The surface covered by the binder lay on a DUF2624 domain-containing protein from Bacillaceae. It was a largely helical patch, where nonpolar side chains from near both ends of the chain met alongside lysines and polar amides. A minibinder of 90 residues faced it mainly with its third and fourth helices.

The target sequence was: MKLFEMMINHKVNTITPDELLGLARQYNVKLTKDQASIICKVVAGKNINVFNKVERQKAIKQVADQTGLATANELEAIFQQLTANLK

The starting binder sequence was: SGKIKKLAKEVIEAIKAGDKEKALSLLKEVKEEAISQVKSEKTKEKIGNLYNMAEFLIMYFAGKGEPLLPEAVLEIIEEIMEEVKEDQNN

A model of the two together, with the target as the first chain:
């Protein structure tokens, strides 16, 4: 699944708050515009490998440190949806 | 199976033609045909997961000039075919 992972990681690395809000809506994750902006500041441009647990957990912790557990839990839910189909 | 290979080719041609709706419809046929050829519920679940991955790529990247989209979708369909083959060898 090398190409799939590359395309997902690229999308995450370039994601805008509006795109994140759309993605969250599709996954039934409730995000405010402010929360989406904070998440994008943490993840965009960082070359995060969404399929690496350590890198996901680091991003989640950075969001928790900046805005609290509620937004961090929403990011965790989005990451879980993006990775749920890989087994 | 030859039918899944034929459908896969049609999915890729639809992607390259920019026909998102046709690509999604043909991808659903790939899933249905693959599921019809397997017995294991675990294999059906794996095929469903692989289908969801390919569907996601087409939904979010089709028509946006992504040069890797056809190859990425084909890679997933080839994994579906491998799952069917492994199920039939048991």
């Amino acid at each position: 699944m090398k190409l799939f992972e590359m395309m997902i990681n690229h999308k995450v690395n370039t994601i805008t708050p509006d795109e994140l809000l759309g993605l969250a809506r599709q996954y039934n994750v409730k995000l405010t515009k402010d929360q989406a902006s904070i998440i994008c500041k943490v993840v965009a441009g960082k070359n995060i490998n969404v399929f690496n647990k350590v890198e996901r957990q680091k991003a989640i912790k950075q969001v928790a440190d900046q805005t609290g557990l509620a937004t961090a839990n929403e990011l965790e839910a989005i990451f879980q949806q993006l990775t749920a189909n890989l087994k | 199976s030859g039918k899944i290979k034929k459908l896969a080719k049609e999915v890729i041609e639809a992607i390259k033609a920019g026909d998102k709706e046709k690509a999604l419809s043909l991808l659903k046929e790939v899933k249905e045909e693959a599921i019809s050829q397997v017995k294991s519920e675990k294999t059906k679940e794996k095929i469903g997961n692989l289908y969801n991955m390919a569907e996601f790529l087409i939904m979010y990247f089709a028509g946006k000039g992504e040069p890797l989209l056809p190859e990425a979708v084909l890679e997933i369909i080839e994994e579906i075919m491998e799952e069917v083959k492994e199920d039939q060898n048991n």

All structures, and every gain or loss of binding described here, were computed rather than measured. Each step made one or more substitutions in the best design so far.

The first step combined M53P and Y60H in the binder's third helix. Met53 had rested against the target's Met1, Phe4, Asn85 and Leu86, while Tyr60 hydrogen-bonded to target Gln26. The pair was predicted to be highly beneficial for binding, and both were kept. The binder shifted, leaving Pro53 just grazing the target and His60 against target Lys11. Binder Glu55 now hydrogen-bonded to Gln26, and binder Phe56 and Leu57 reached the target's Lys11 and Ile8, respectively. The compact proline may have let the helix settle differently, but this step could not separate the two substitutions.

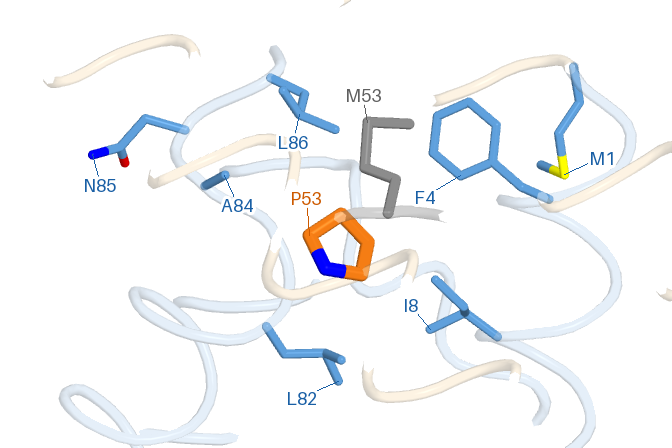
M53P, with the old side chain gray, the new one orange, and target residues including Phe4, Ile8 and Leu86 blue. Here and below, any dashes link polar atoms that lie close in one sampled model; a bond that most other predictions lack is treated as absent in the text.

E55K reversed the charge of the binder glutamate that bonded to target Gln26. It made predicted binding much weaker and was discarded. Lys55 found no lasting partner, and the fourth helix lost contacts with the target's Leu3 and Met7. Glutamate can accept a hydrogen bond from an amide whereas lysine's side chain cannot, which probably contributed.

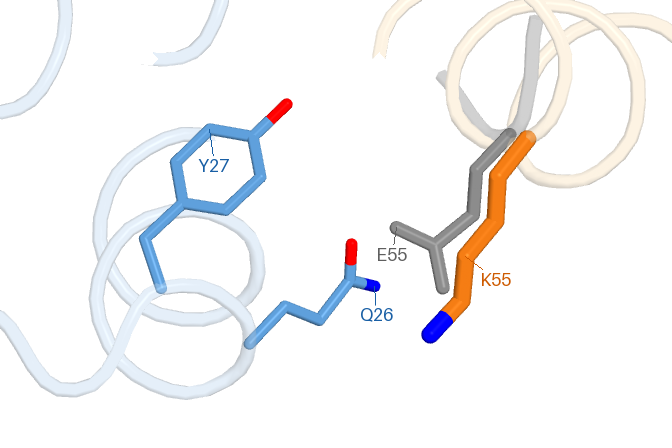
E55K beside the target's Gln26 and Tyr27.

Next, P53M replaced the proline that brushed the target's Ile8, Leu82, Ala84 and Leu86, and E71K replaced a fourth-helix glutamate lying on target Leu3. In this variant the binder's modelled hold was far weaker, so neither was kept. Lys71 still touched Leu3, but Met53 resumed its original contacts and the binder shifted, losing what its Glu55, Phe56 and Leu57 had gained. Binder Lys64 also approached the like-charged target Lys11. This reversal suggested that position 53 governed how the helix sat.

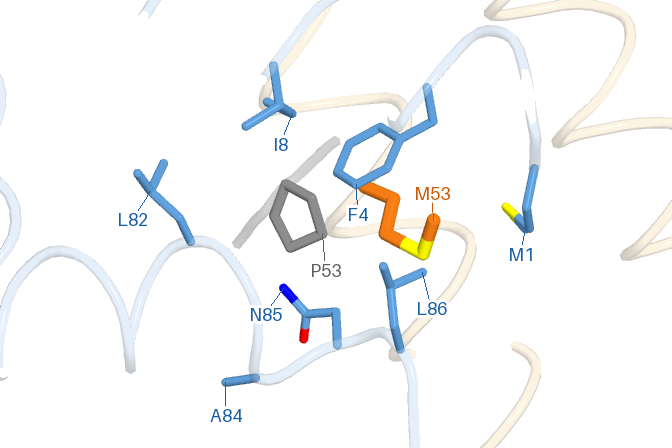
P53M among target residues including Met1, Phe4, Asn85 and Leu86.

P53E changed the same lightly touching proline alone. Under this substitution, computed binding was much worse, and proline stayed. Glu53 formed a salt bridge with target Lys2 and met target Phe4, yet the binder moved and again gave up those contacts of Glu55, Phe56 and Leu57. A new ion pair apparently could not repay the displacement of the helix.

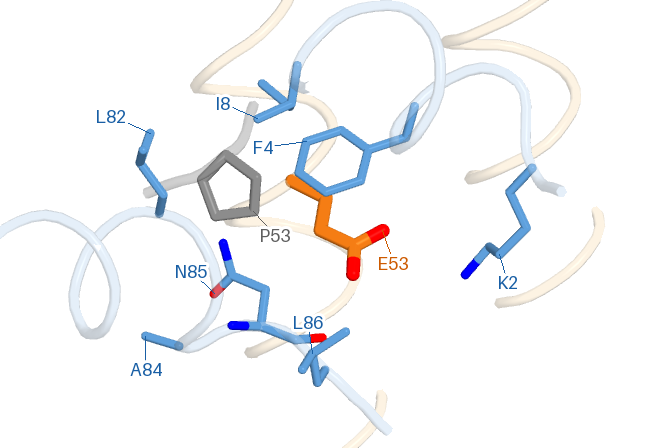
P53E near target residues including Lys2 and Phe4.

In the fourth helix, A72V enlarged an alanine nestled against the target's Leu3, Phe4 and Met7. Following the substitution, the complex was predicted to be far less stable, and alanine was retained. Val72 had the same neighbours, but binder Leu57 lost Phe4, binder Glu71 lost Leu3, and binder Glu75 lost its hydrogen bond to the Leu3 backbone. The branched side chain probably acted as a wedge where only a methyl group fitted.

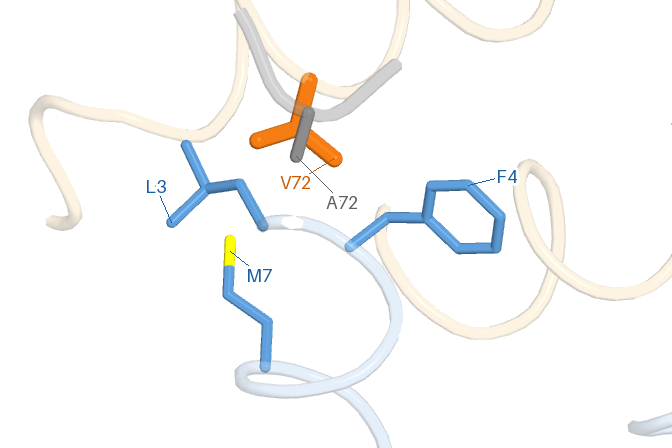
A72V against the target's Leu3, Phe4 and Met7.

N52L replaced a third-helix asparagine that hydrogen-bonded to both the backbone and the side chain of target Gln81. It was predicted to be detrimental relative to the best design so far and was dropped. Leu52 lay against Gln81, and binder Met59 reached target Gln26. Leucine resembles asparagine in size but lacks its amide, so the lost hydrogen bonds were the likely cost.

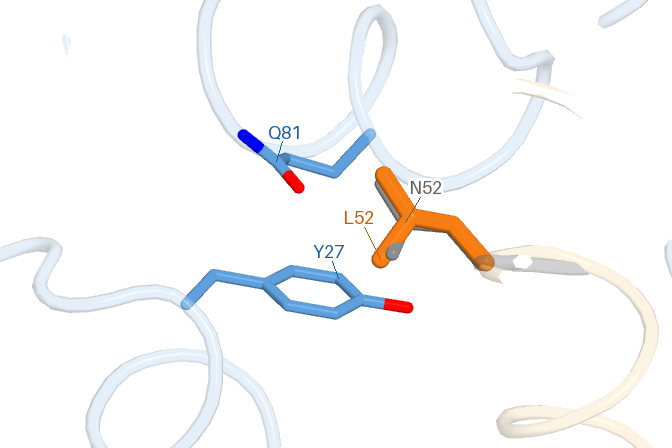
N52L beside the target's Tyr27 and Gln81.

N49Y and P53F put aromatic rings into the third helix, where Asn49 had touched target Ala84 and Pro53 had skimmed the surface. Together they made modelled binding weaker and were set aside. Tyr49 remained on Ala84, while Phe53 reached the target's Phe4, Ile8 and Phe51. These contacts did not explain the decline.

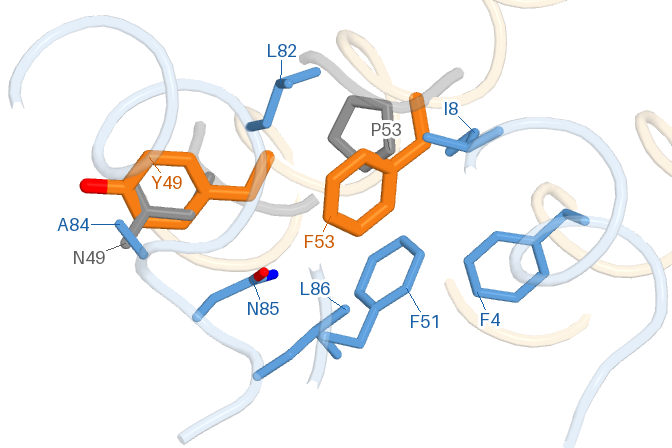
N49Y and P53F with target residues including Phe4, Ile8, Phe51 and Ala84.

H60K exchanged the binder histidine resting on target Lys11 for a lysine. In the H60K variant the predicted hold was about the same, and histidine remained. Lys60 still lay along Lys11; binder Leu50 gained target Ala84, while binder Ala72 lost target Met7. Two lysines can touch through their hydrocarbon stems with their charges apart, which may explain the tolerance.

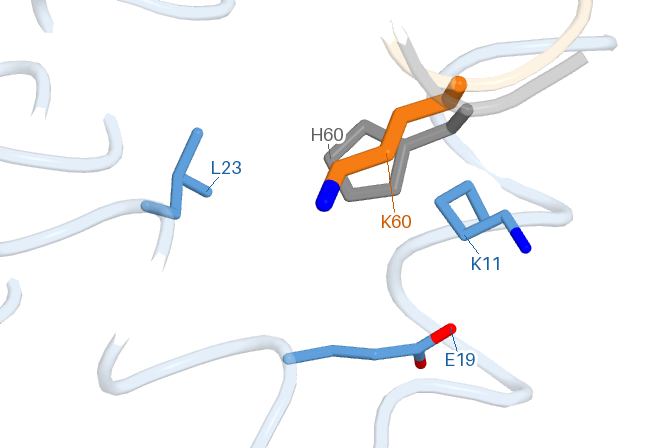
H60K near the target's Lys11, Glu19 and Leu23.

F56M and L57Y altered the middle of the third helix. Phe56 had contacted the target's Ile8, Lys11, Leu23 and Leu82, and Leu57 its Phe4, Met7 and Ile8. Under the pair, predicted binding was far worse, and both were rejected. The binder could no longer be placed reliably, so no new contacts could be read. A disrupted hydrophobic fit was plausible, though either substitution might have caused it.

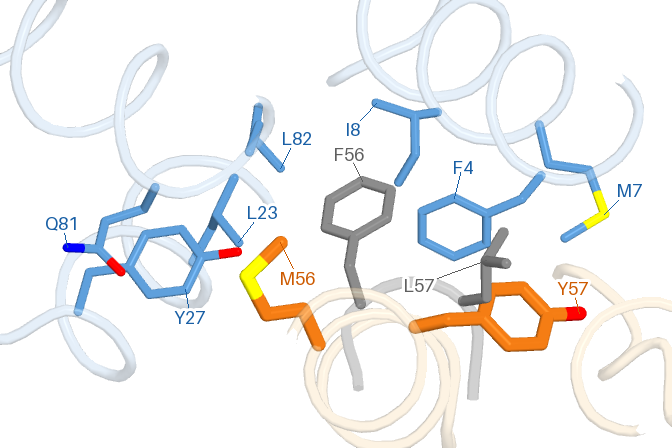
F56M and L57Y with target residues including Phe4, Met7, Ile8, Leu23 and Leu82.

L50Y replaced a third-helix leucine that leaned on target Leu86. Following this substitution, the modelled complex was more stable, and Tyr50 joined Pro53 and His60 in the best design so far. The tyrosine touched the same Leu86. Its broad ring may have covered that side chain more fully, although no new partner accounted for the gain.

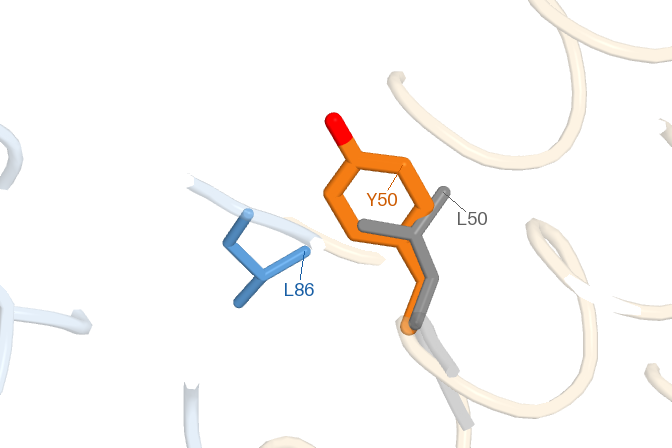
L50Y against the target's Leu86.

N49V and N52S changed two binder asparagines, the first now barely reaching the target's Asn85 and Leu86, the second bonded to its Gln81. The combination was expected to be strongly detrimental to binding and was not retained. Val49 settled on the target's Ala84 and Leu86, and Ser52 bonded to the Gln81 side chain but not its backbone. Losing that backbone bond echoed N52L, though the valine could have shared the blame.

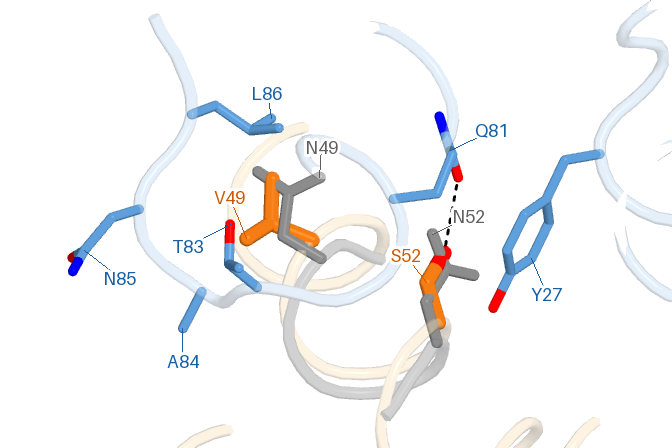
N49V and N52S with target residues including Gln81, Ala84 and Leu86.

N52R and P53I replaced that same partner of Gln81 and the adjacent proline, which by now rested on target Phe4. They made computed binding weaker, and neither was carried forward. Arg52 bonded to the Gln81 side chain and touched target Ala84, while Ile53 met the target's Phe4, Ala84 and Leu86. The bond to the Gln81 backbone disappeared, as did the links from binder Glu55, His60 and Ala72 to target Gln26, Lys11 and Met7. Added bulk here seemed to loosen the interface farther away.

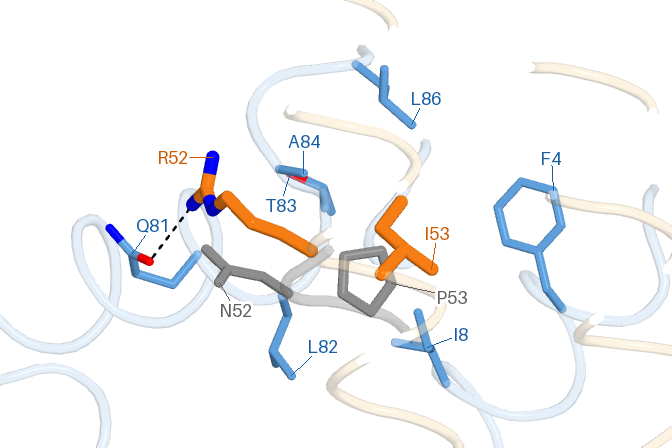
N52R and P53I with target residues including Phe4, Gln81, Ala84 and Leu86.

E75Y and I76S fell in the fourth helix. Glu75 had lain against the target's Lys2, Leu3 and Phe4, hydrogen-bonding to the backbone of the latter two, and Ile76 had touched Phe4. In this variant the predicted hold was much weaker, and the pair was discarded. Tyr75 met the target's Met1 and Phe4 without those bonds, and Ser76 stayed by Phe4. Binder Ala72 lost target Phe4 and Met7, and binder Glu79 lost a salt bridge to Lys2. A carboxylate suits the exposed backbone amides at the start of a helix, so its removal was a likely cause, though not one tested alone.

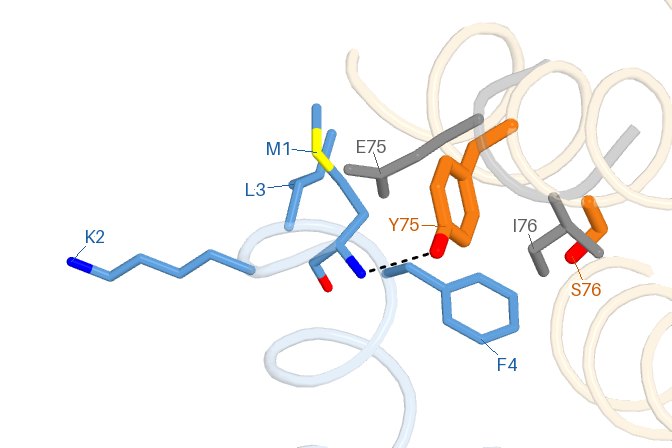
E75Y and I76S beside the target's Met1, Lys2, Leu3 and Phe4.

E71K was then made by itself, at the binder glutamate touching target Leu3. Modelled binding was essentially unaffected, and glutamate stayed. Lys71 kept the contact, which presumably depended little on charge. This pointed to P53M as the harmful member of the earlier pair.

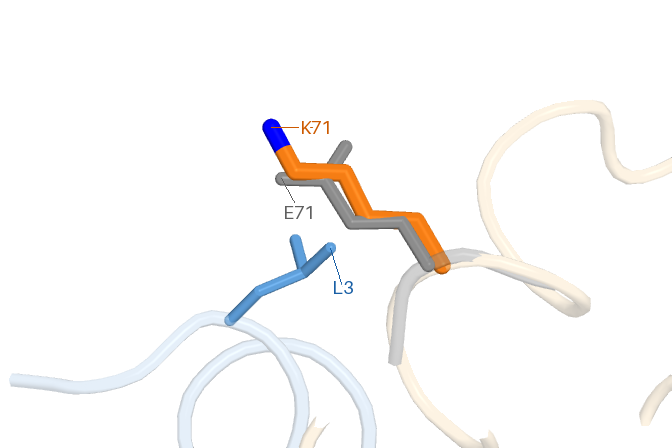
E71K beside the target's Leu3.

L57Y was also made alone, at the binder leucine seated among the target's Phe4, Met7 and Ile8. Following it, the complex was predicted to be far less stable, and leucine was retained. Again no dependable arrangement emerged. The substitution was thus damaging without F56M, probably because a large ring with a hydroxyl did not fit this nonpolar site.

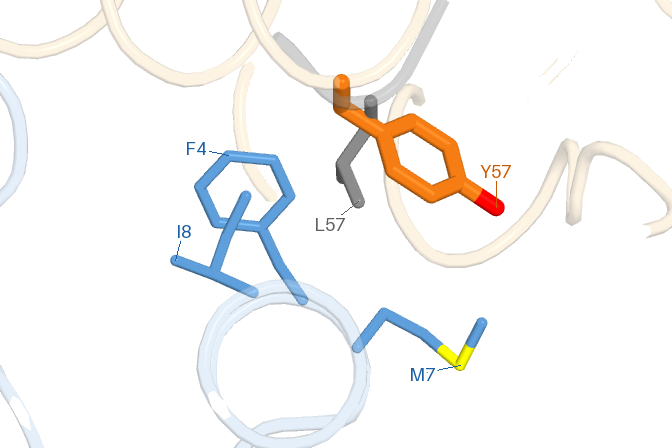
L57Y with the target's Phe4, Met7 and Ile8.

H60Y restored the binder's original tyrosine in place of the histidine on target Lys11. It was predicted to be highly beneficial relative to the best design so far and was kept. Tyr60 maintained the Lys11 contact and extended to the target's Glu19 and Leu23, hydrogen-bonding to the backbone of both, while binder Glu55 now also packed against target Gln26. The longer ring and its hydroxyl apparently reached partners that histidine and lysine had missed. The result also suggested that proline had driven the gain in the first step.

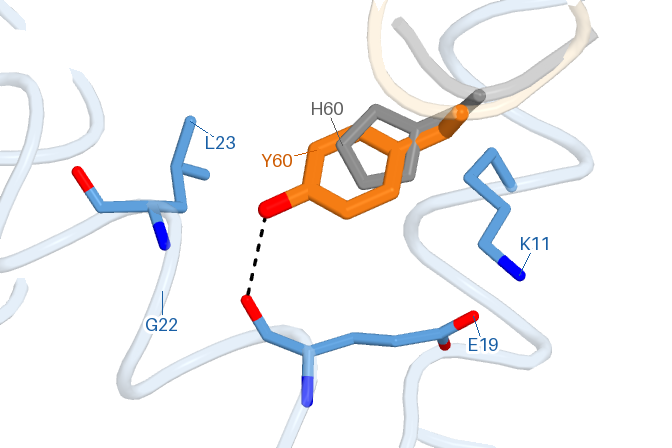
H60Y among the target's Lys11, Glu19, Gly22 and Leu23.

This design was the best overall. It differed from the start only by L50Y and M53P, yet was predicted to bind far better, with a confidently modelled interface.

Its sequence was: SGKIKKLAKEVIEAIKAGDKEKALSLLKEVKEEAISQVKSEKTKEKIGNYYNPAEFLIMYFAGKGEPLLPEAVLEIIEEIMEEVKEDQNN

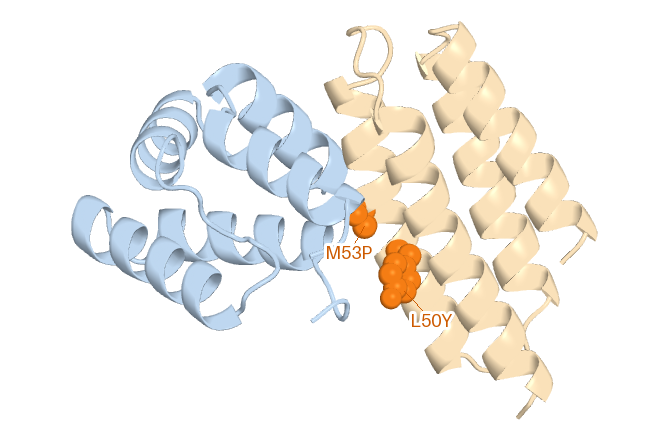
The whole final complex, with the target pale blue, the binder pale orange, and the side chains that differ from the start as orange spheres.

For this target, the predictions favored a binder with a hydrophobic centre of Phe56 and Leu57, and compact residues nearby: proline at 53 and alanine at 72. They preferred tyrosine at 50, over target Leu86, and at 60, where it could reach the target's backbone. The polar anchors appeared to be the binder's Asn52 for target Gln81, Glu55 for target Gln26, and probably Glu75 for the backbone of target Leu3 and Phe4. Binder position 71 accepted either glutamate or lysine. The predictions argued against tyrosine at 57, valine at 72, lysine at 55, larger residues at 53, and trading hydrogen bonds to the target's backbone for extra nonpolar contact.